# Side-chain edits at the interface of a minibinder and FliJ

The target was the flagellar protein FliJ from a Betaproteobacteria bacterium, a helical component of the flagellar export machinery. Its site was a largely helical surface where aromatic and aliphatic side chains lay among charged ones.

Target sequence: MRTASPPSTSCSARPPDSRGERKKRPPEQPMSTRFPLQPVMDLARNGADAATLRLGQAMQALMDADRKLKTLLDYRAEYQAKFRDSVASGIDSGGWRNFHLFLAKLEAGIEAARAQADAARESARQAQEQWQENQRKLKAYGVLADRHERSQQNVAARREQRETDDRASSIYSRNAALQRPR

Starting minibinder, 92 residues: SSERAREEERRIEAEGRARLRELLARLGEKARRIAGEIAAARPDSPEDRARVEALRRRRDLLEIIIALQSSLIDSFPASGLRFQIAFVEEHL

The binder's second helix lay against target R67, T71, L72, Y75, F102, K105 and L106. The following loop met R97, N98 and F102, and the third helix reached E78, Y79, K82, F83 and S86. All structures and outcomes here came from computational prediction, not from laboratory measurement.

Every edit was made in the binder, and each variant was compared with the current lead, initially the starting design.

## I65V and L68V

The variant combining I65V and L68V was inferior by the score. In the second helix, V65 still touched target Y75, while V68 kept F102 and K105 but no longer reached L106. Shorter side chains probably filled this hydrophobic surface less well, although neither edit was tested alone.

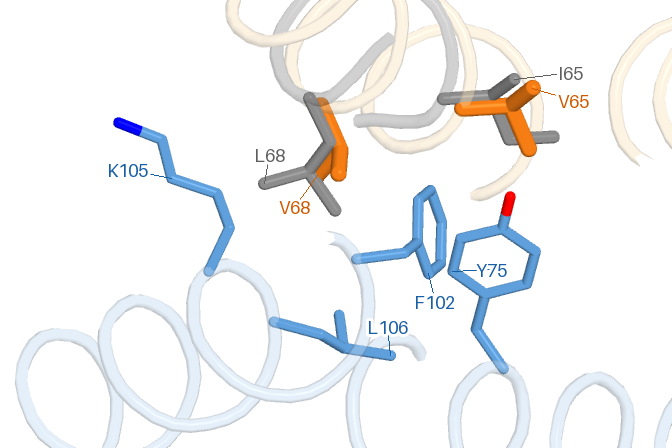
Binder edits I65V and L68V near target Y75, F102, K105 and L106, with old side chains gray, new ones orange and target residues blue. Each close-up shows one of several predicted models, with close polar atoms joined by dashes; the description keeps to bonds found in a majority of the models.

## Q69L

Q69L also scored as inferior. Leucine packed against target F102 as glutamine had, while binder E90 lost its packing on K82. Making this second-helix position hydrophobic brought no new partner, even beside an aromatic ring.

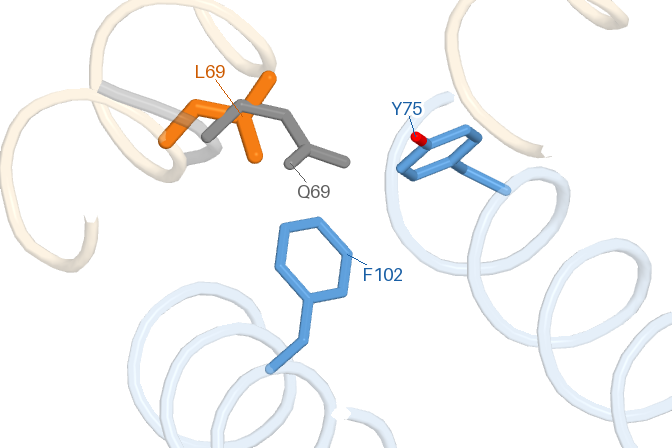
Q69L with target Y75 and F102.

## L81F

The score judged L81F inferior to the current lead. Both leucine and phenylalanine only grazed target N98 from the third helix, so the contacts did not explain the decline.

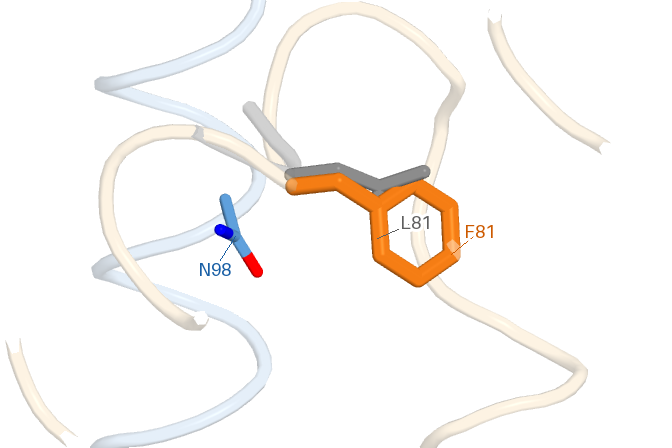
L81F beside target N98.

## E53R and F76L

Together, E53R and F76L left the score about unchanged, and neither was retained. Binder E53 had brushed target R67, whereas arginine found no steady partner. In the loop, L76 kept N98 and traded F102 for L101. Binder P77 gained a backbone hydrogen bond to N98, while Q84 and E90 lost packing on N98 and K82, respectively. These gains and losses may have offset one another.

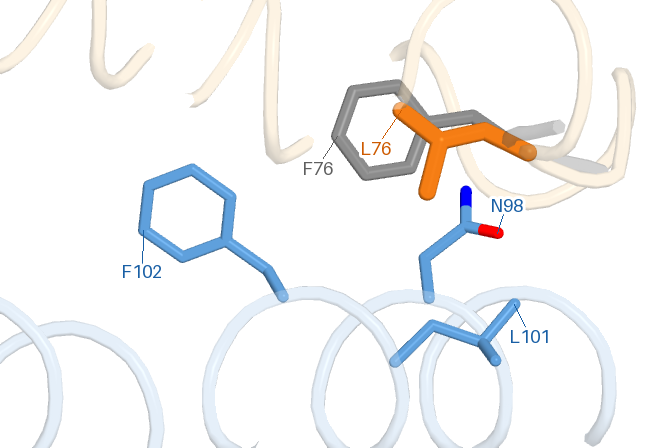
F76L among target N98, L101 and F102.

## Q84Y and E90Y

With Q84Y and E90Y, the variant was far inferior. In the current lead, Q84 hydrogen-bonded to target Y79 and packed on N98, and E90 formed a salt bridge with K82. With two tyrosines in the third helix, the binder could not be placed with confidence. Added bulk or lost polar pairing could have been responsible, and the effect could not be assigned to either edit.

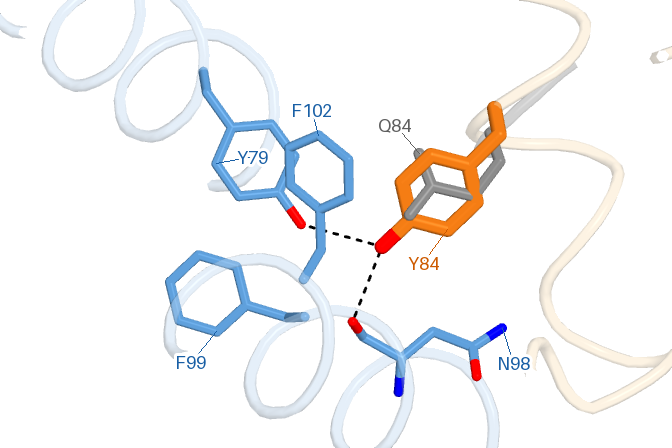
Q84Y with target Y79, N98, F99 and F102.

## F87I

F87I proved superior by the score and became the current lead. Phenylalanine in the third helix had packed on target Y75, Y79 and K82. Isoleucine kept only the last two, while binder P77 gained a backbone hydrogen bond to N98. A smaller side chain may have let the helix settle more comfortably, despite touching fewer residues.

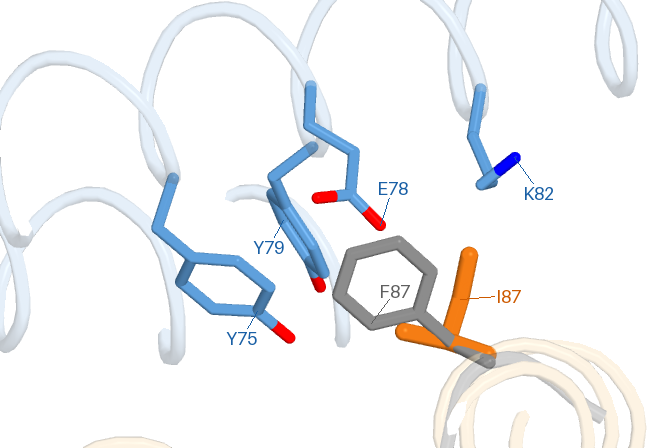
F87I near target Y75, E78, Y79 and K82.

## I64L

I64L was inferior to the current lead, which now carried I87. Leucine preserved the second helix's contacts with target T71 and L72 and added Y75, but the P77 backbone hydrogen bond to N98 disappeared. Since the two side chains are isomers, isoleucine's shape, branched close to the backbone, probably suited this spot better.

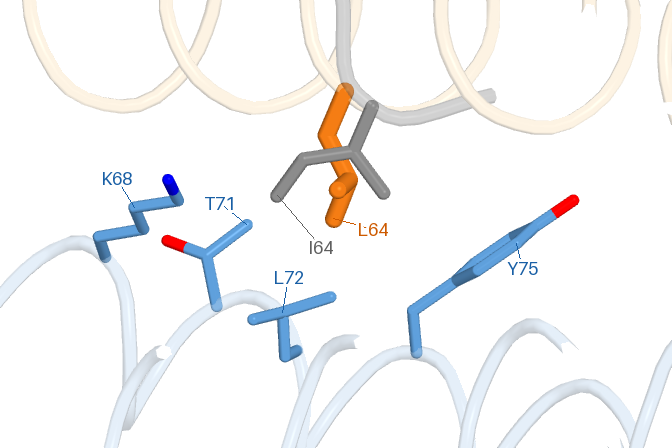
I64L among target K68, T71, L72 and Y75.

## S79A

S79A made no appreciable difference to the score and was not kept. At the start of the third helix, serine and alanine alike made only glancing contact with target D92 and G94. Binder P77 lost both its packing and its hydrogen bond with N98. The serine hydroxyl appeared dispensable in this background.

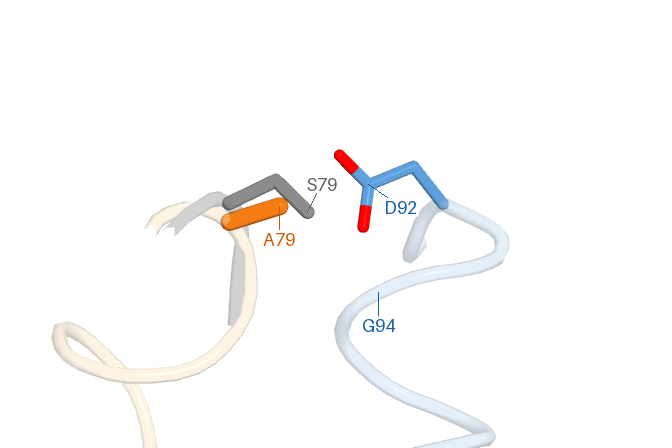
S79A near target D92 and G94.

## Q69M and I87L

The pair Q69M and I87L scored level with the current lead, which stayed in place. M69 still lay against target F102, and L87 against Y79 and K82, although binder Q84 lost its hydrogen bond to Y79. Both edits may have been tolerated, or one may have masked the other.

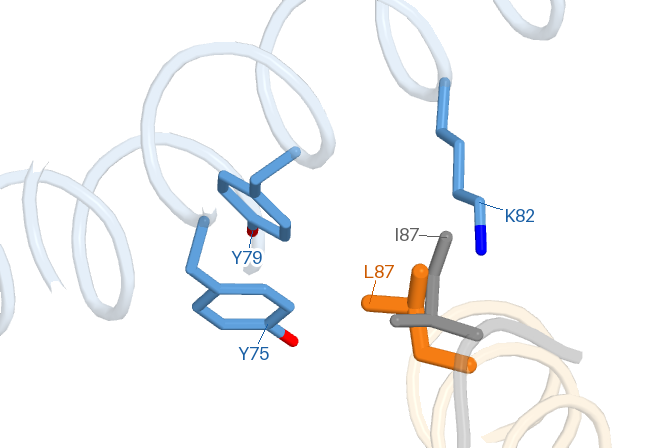
I87L with target Y75, Y79 and K82.

## E90D

After E90D the score was much the same, and glutamate was retained. Aspartate maintained the packing and salt bridge with target K82 and no longer sat close to the like charge of E78. Either acid thus seemed able to serve the lysine, and easing the possible repulsion brought no evident benefit.

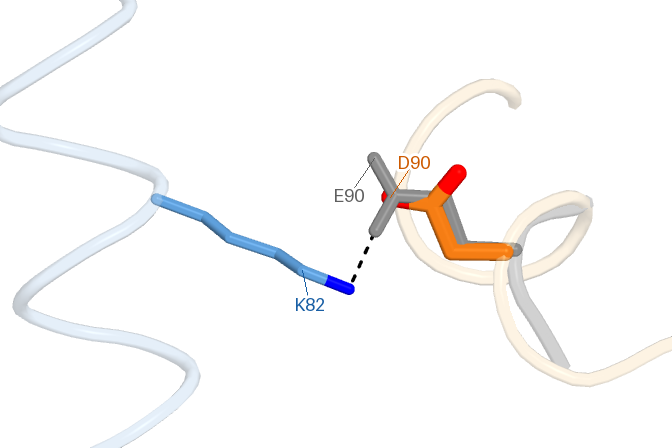
E90D beside target K82.

## L61W and P77E

A variant carrying L61W and P77E was neither superior nor inferior, and was set aside. W61 kept target Y75 but exchanged T71 for D74 and E78. In the loop, E77 formed a salt bridge with R97, touched G94 and kept the backbone hydrogen bond to N98. Binder I64 also reached Y75. Against these gains, the Q84 hydrogen bond to Y79 was lost, as was the packing of R56 on R67 and of E90 on K82. The interface seemed rearranged with no net gain.

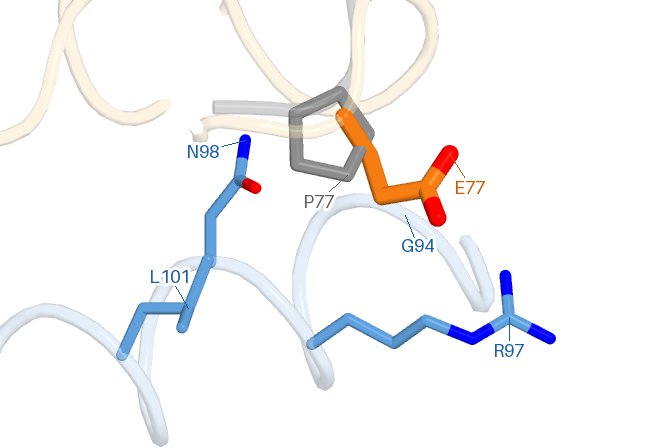
P77E with target G94, R97, N98 and L101.

## S79M

By the score, S79M was inferior. Methionine packed on target D92, which serine had only skimmed, but binder P77 lost its contact with R97 and its hydrogen bond to N98. As alanine had been tolerated, the likely problem was a long nonpolar side chain pressed against an acidic loop residue.

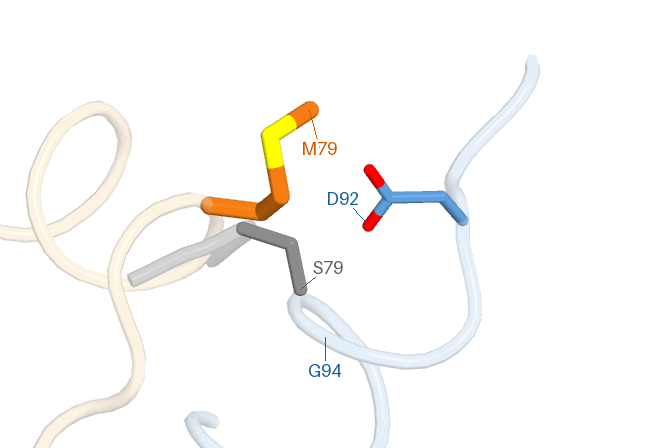
S79M near target D92 and G94.

## F76T

F76T yielded a comparable score and was not carried forward. The loop phenylalanine had rested on target N98 and F102, whereas threonine scarcely reached N98. Binder P77 lost its contacts with R97 and N98, but L68 gained Y75 and Q84 gained F102. This repacking may have compensated for the missing ring.

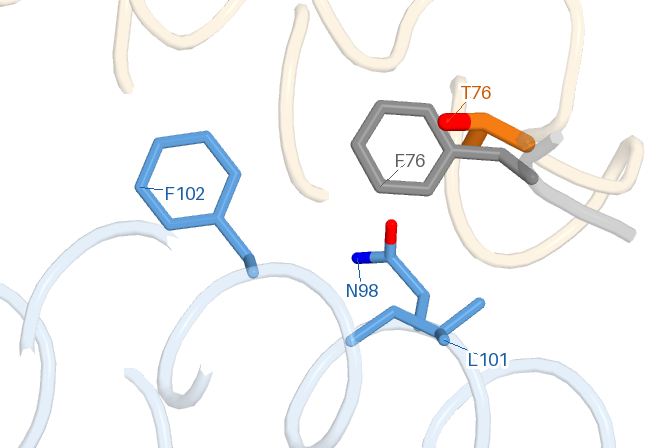
F76T among target N98, L101 and F102.

## Q69F

The Q69F variant came out inferior. Phenylalanine packed on target F102 just as glutamine had, so the contacts offered no explanation. As with leucine, a more hydrophobic side chain did not help here.

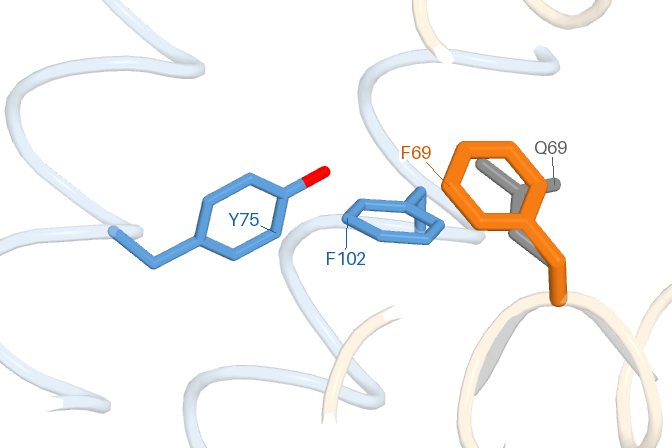
Q69F with target Y75 and F102.

## D44A and I87T

Combining D44A with I87T gave a superior variant, and both edits passed into the current lead. Binder position 44, in a loop, had no steady target contact with either side chain. T87 kept target Y79 and K82, while binder P77 lost its packing on N98. Threonine continued the trend toward smaller residues at position 87, but an indirect effect of A44 could not be excluded.

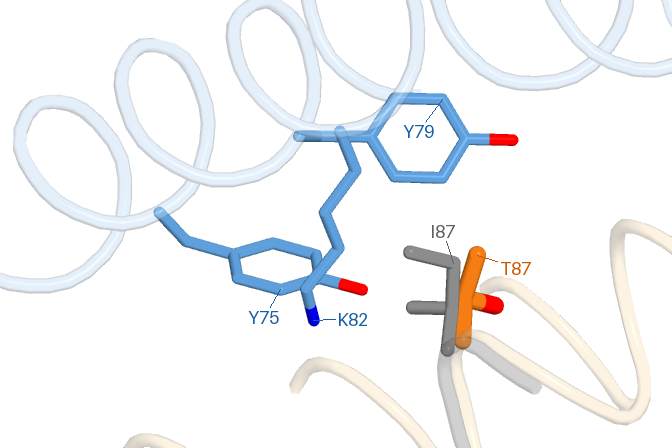
I87T near target Y75, Y79 and K82.

## Q69N

Q69N was superior by the score and was adopted. The shorter amide largely withdrew from target F102. Elsewhere, binder S79 gained a hydrogen bond to D92, Q84 packed on Y79, and P77 packed on N98 again. The backbone hydrogen bonds from P77 and G80 to N98 were lost, along with a contact between F76 and L101. A small polar residue may have given the neighbouring loop and third helix room to reseat.

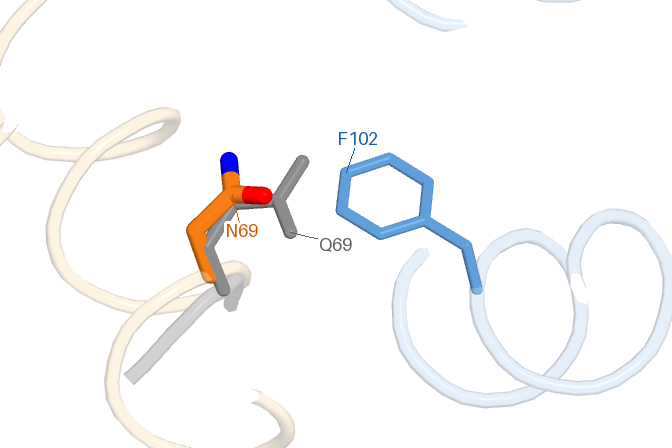
Q69N beside target F102.

## The resulting design

The best design carried D44A, Q69N and F87T, the last reached by way of isoleucine. It was far superior to the start by the score, and its interface was predicted with confidence.

Final sequence: SSERAREEERRIEAEGRARLRELLARLGEKARRIAGEIAAARPASPEDRARVEALRRRRDLLEIIIALNSSLIDSFPASGLRFQIATVEEHL

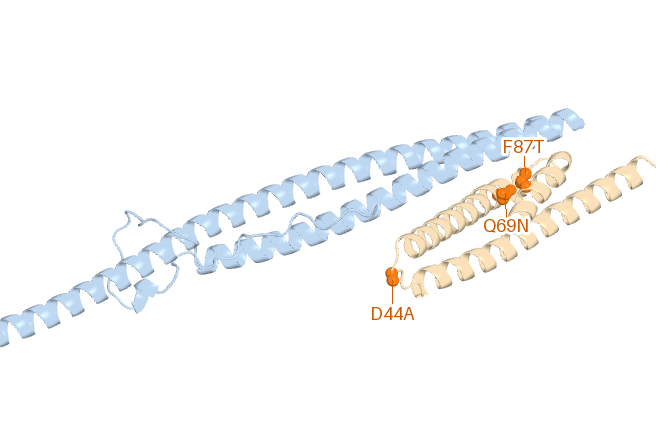
The whole final complex, with the target pale blue, the binder pale orange and the side chains that differ from the start as orange spheres.

## What the target wants from a binder

The predictions favored a hydrophobic face on the binder's second helix. L61, I64 and I65 covered target T71, L72 and Y75, while L68 and L72 covered L101, F102, K105 and L106. Binder F83 added packing around target Y79 and F83. Isoleucine was preferred to leucine at position 64, and shortening positions 65 and 68 together was disfavored.

Polar partners surrounded this core in the final model. Binder E53 and D60 paired with target R67, Q84 hydrogen-bonded to Y79 and N98, and H91 to E78. Position 90 paired with K82 and accepted either acid. The loop residues F76 and P77 were more forgiving, and the P77 backbone hydrogen bond did not consistently track the outcome.

Elsewhere the predictions favored modest size: asparagine at binder position 69, serine or alanine at 79, and isoleucine or threonine at 87, though threonine was tested only alongside D44A. They argued against leucine or phenylalanine at 69, methionine at 79, phenylalanine at 81 and, most strongly, tyrosines at both 84 and 90. On this surface, reaching more target residues did not by itself improve predicted binding.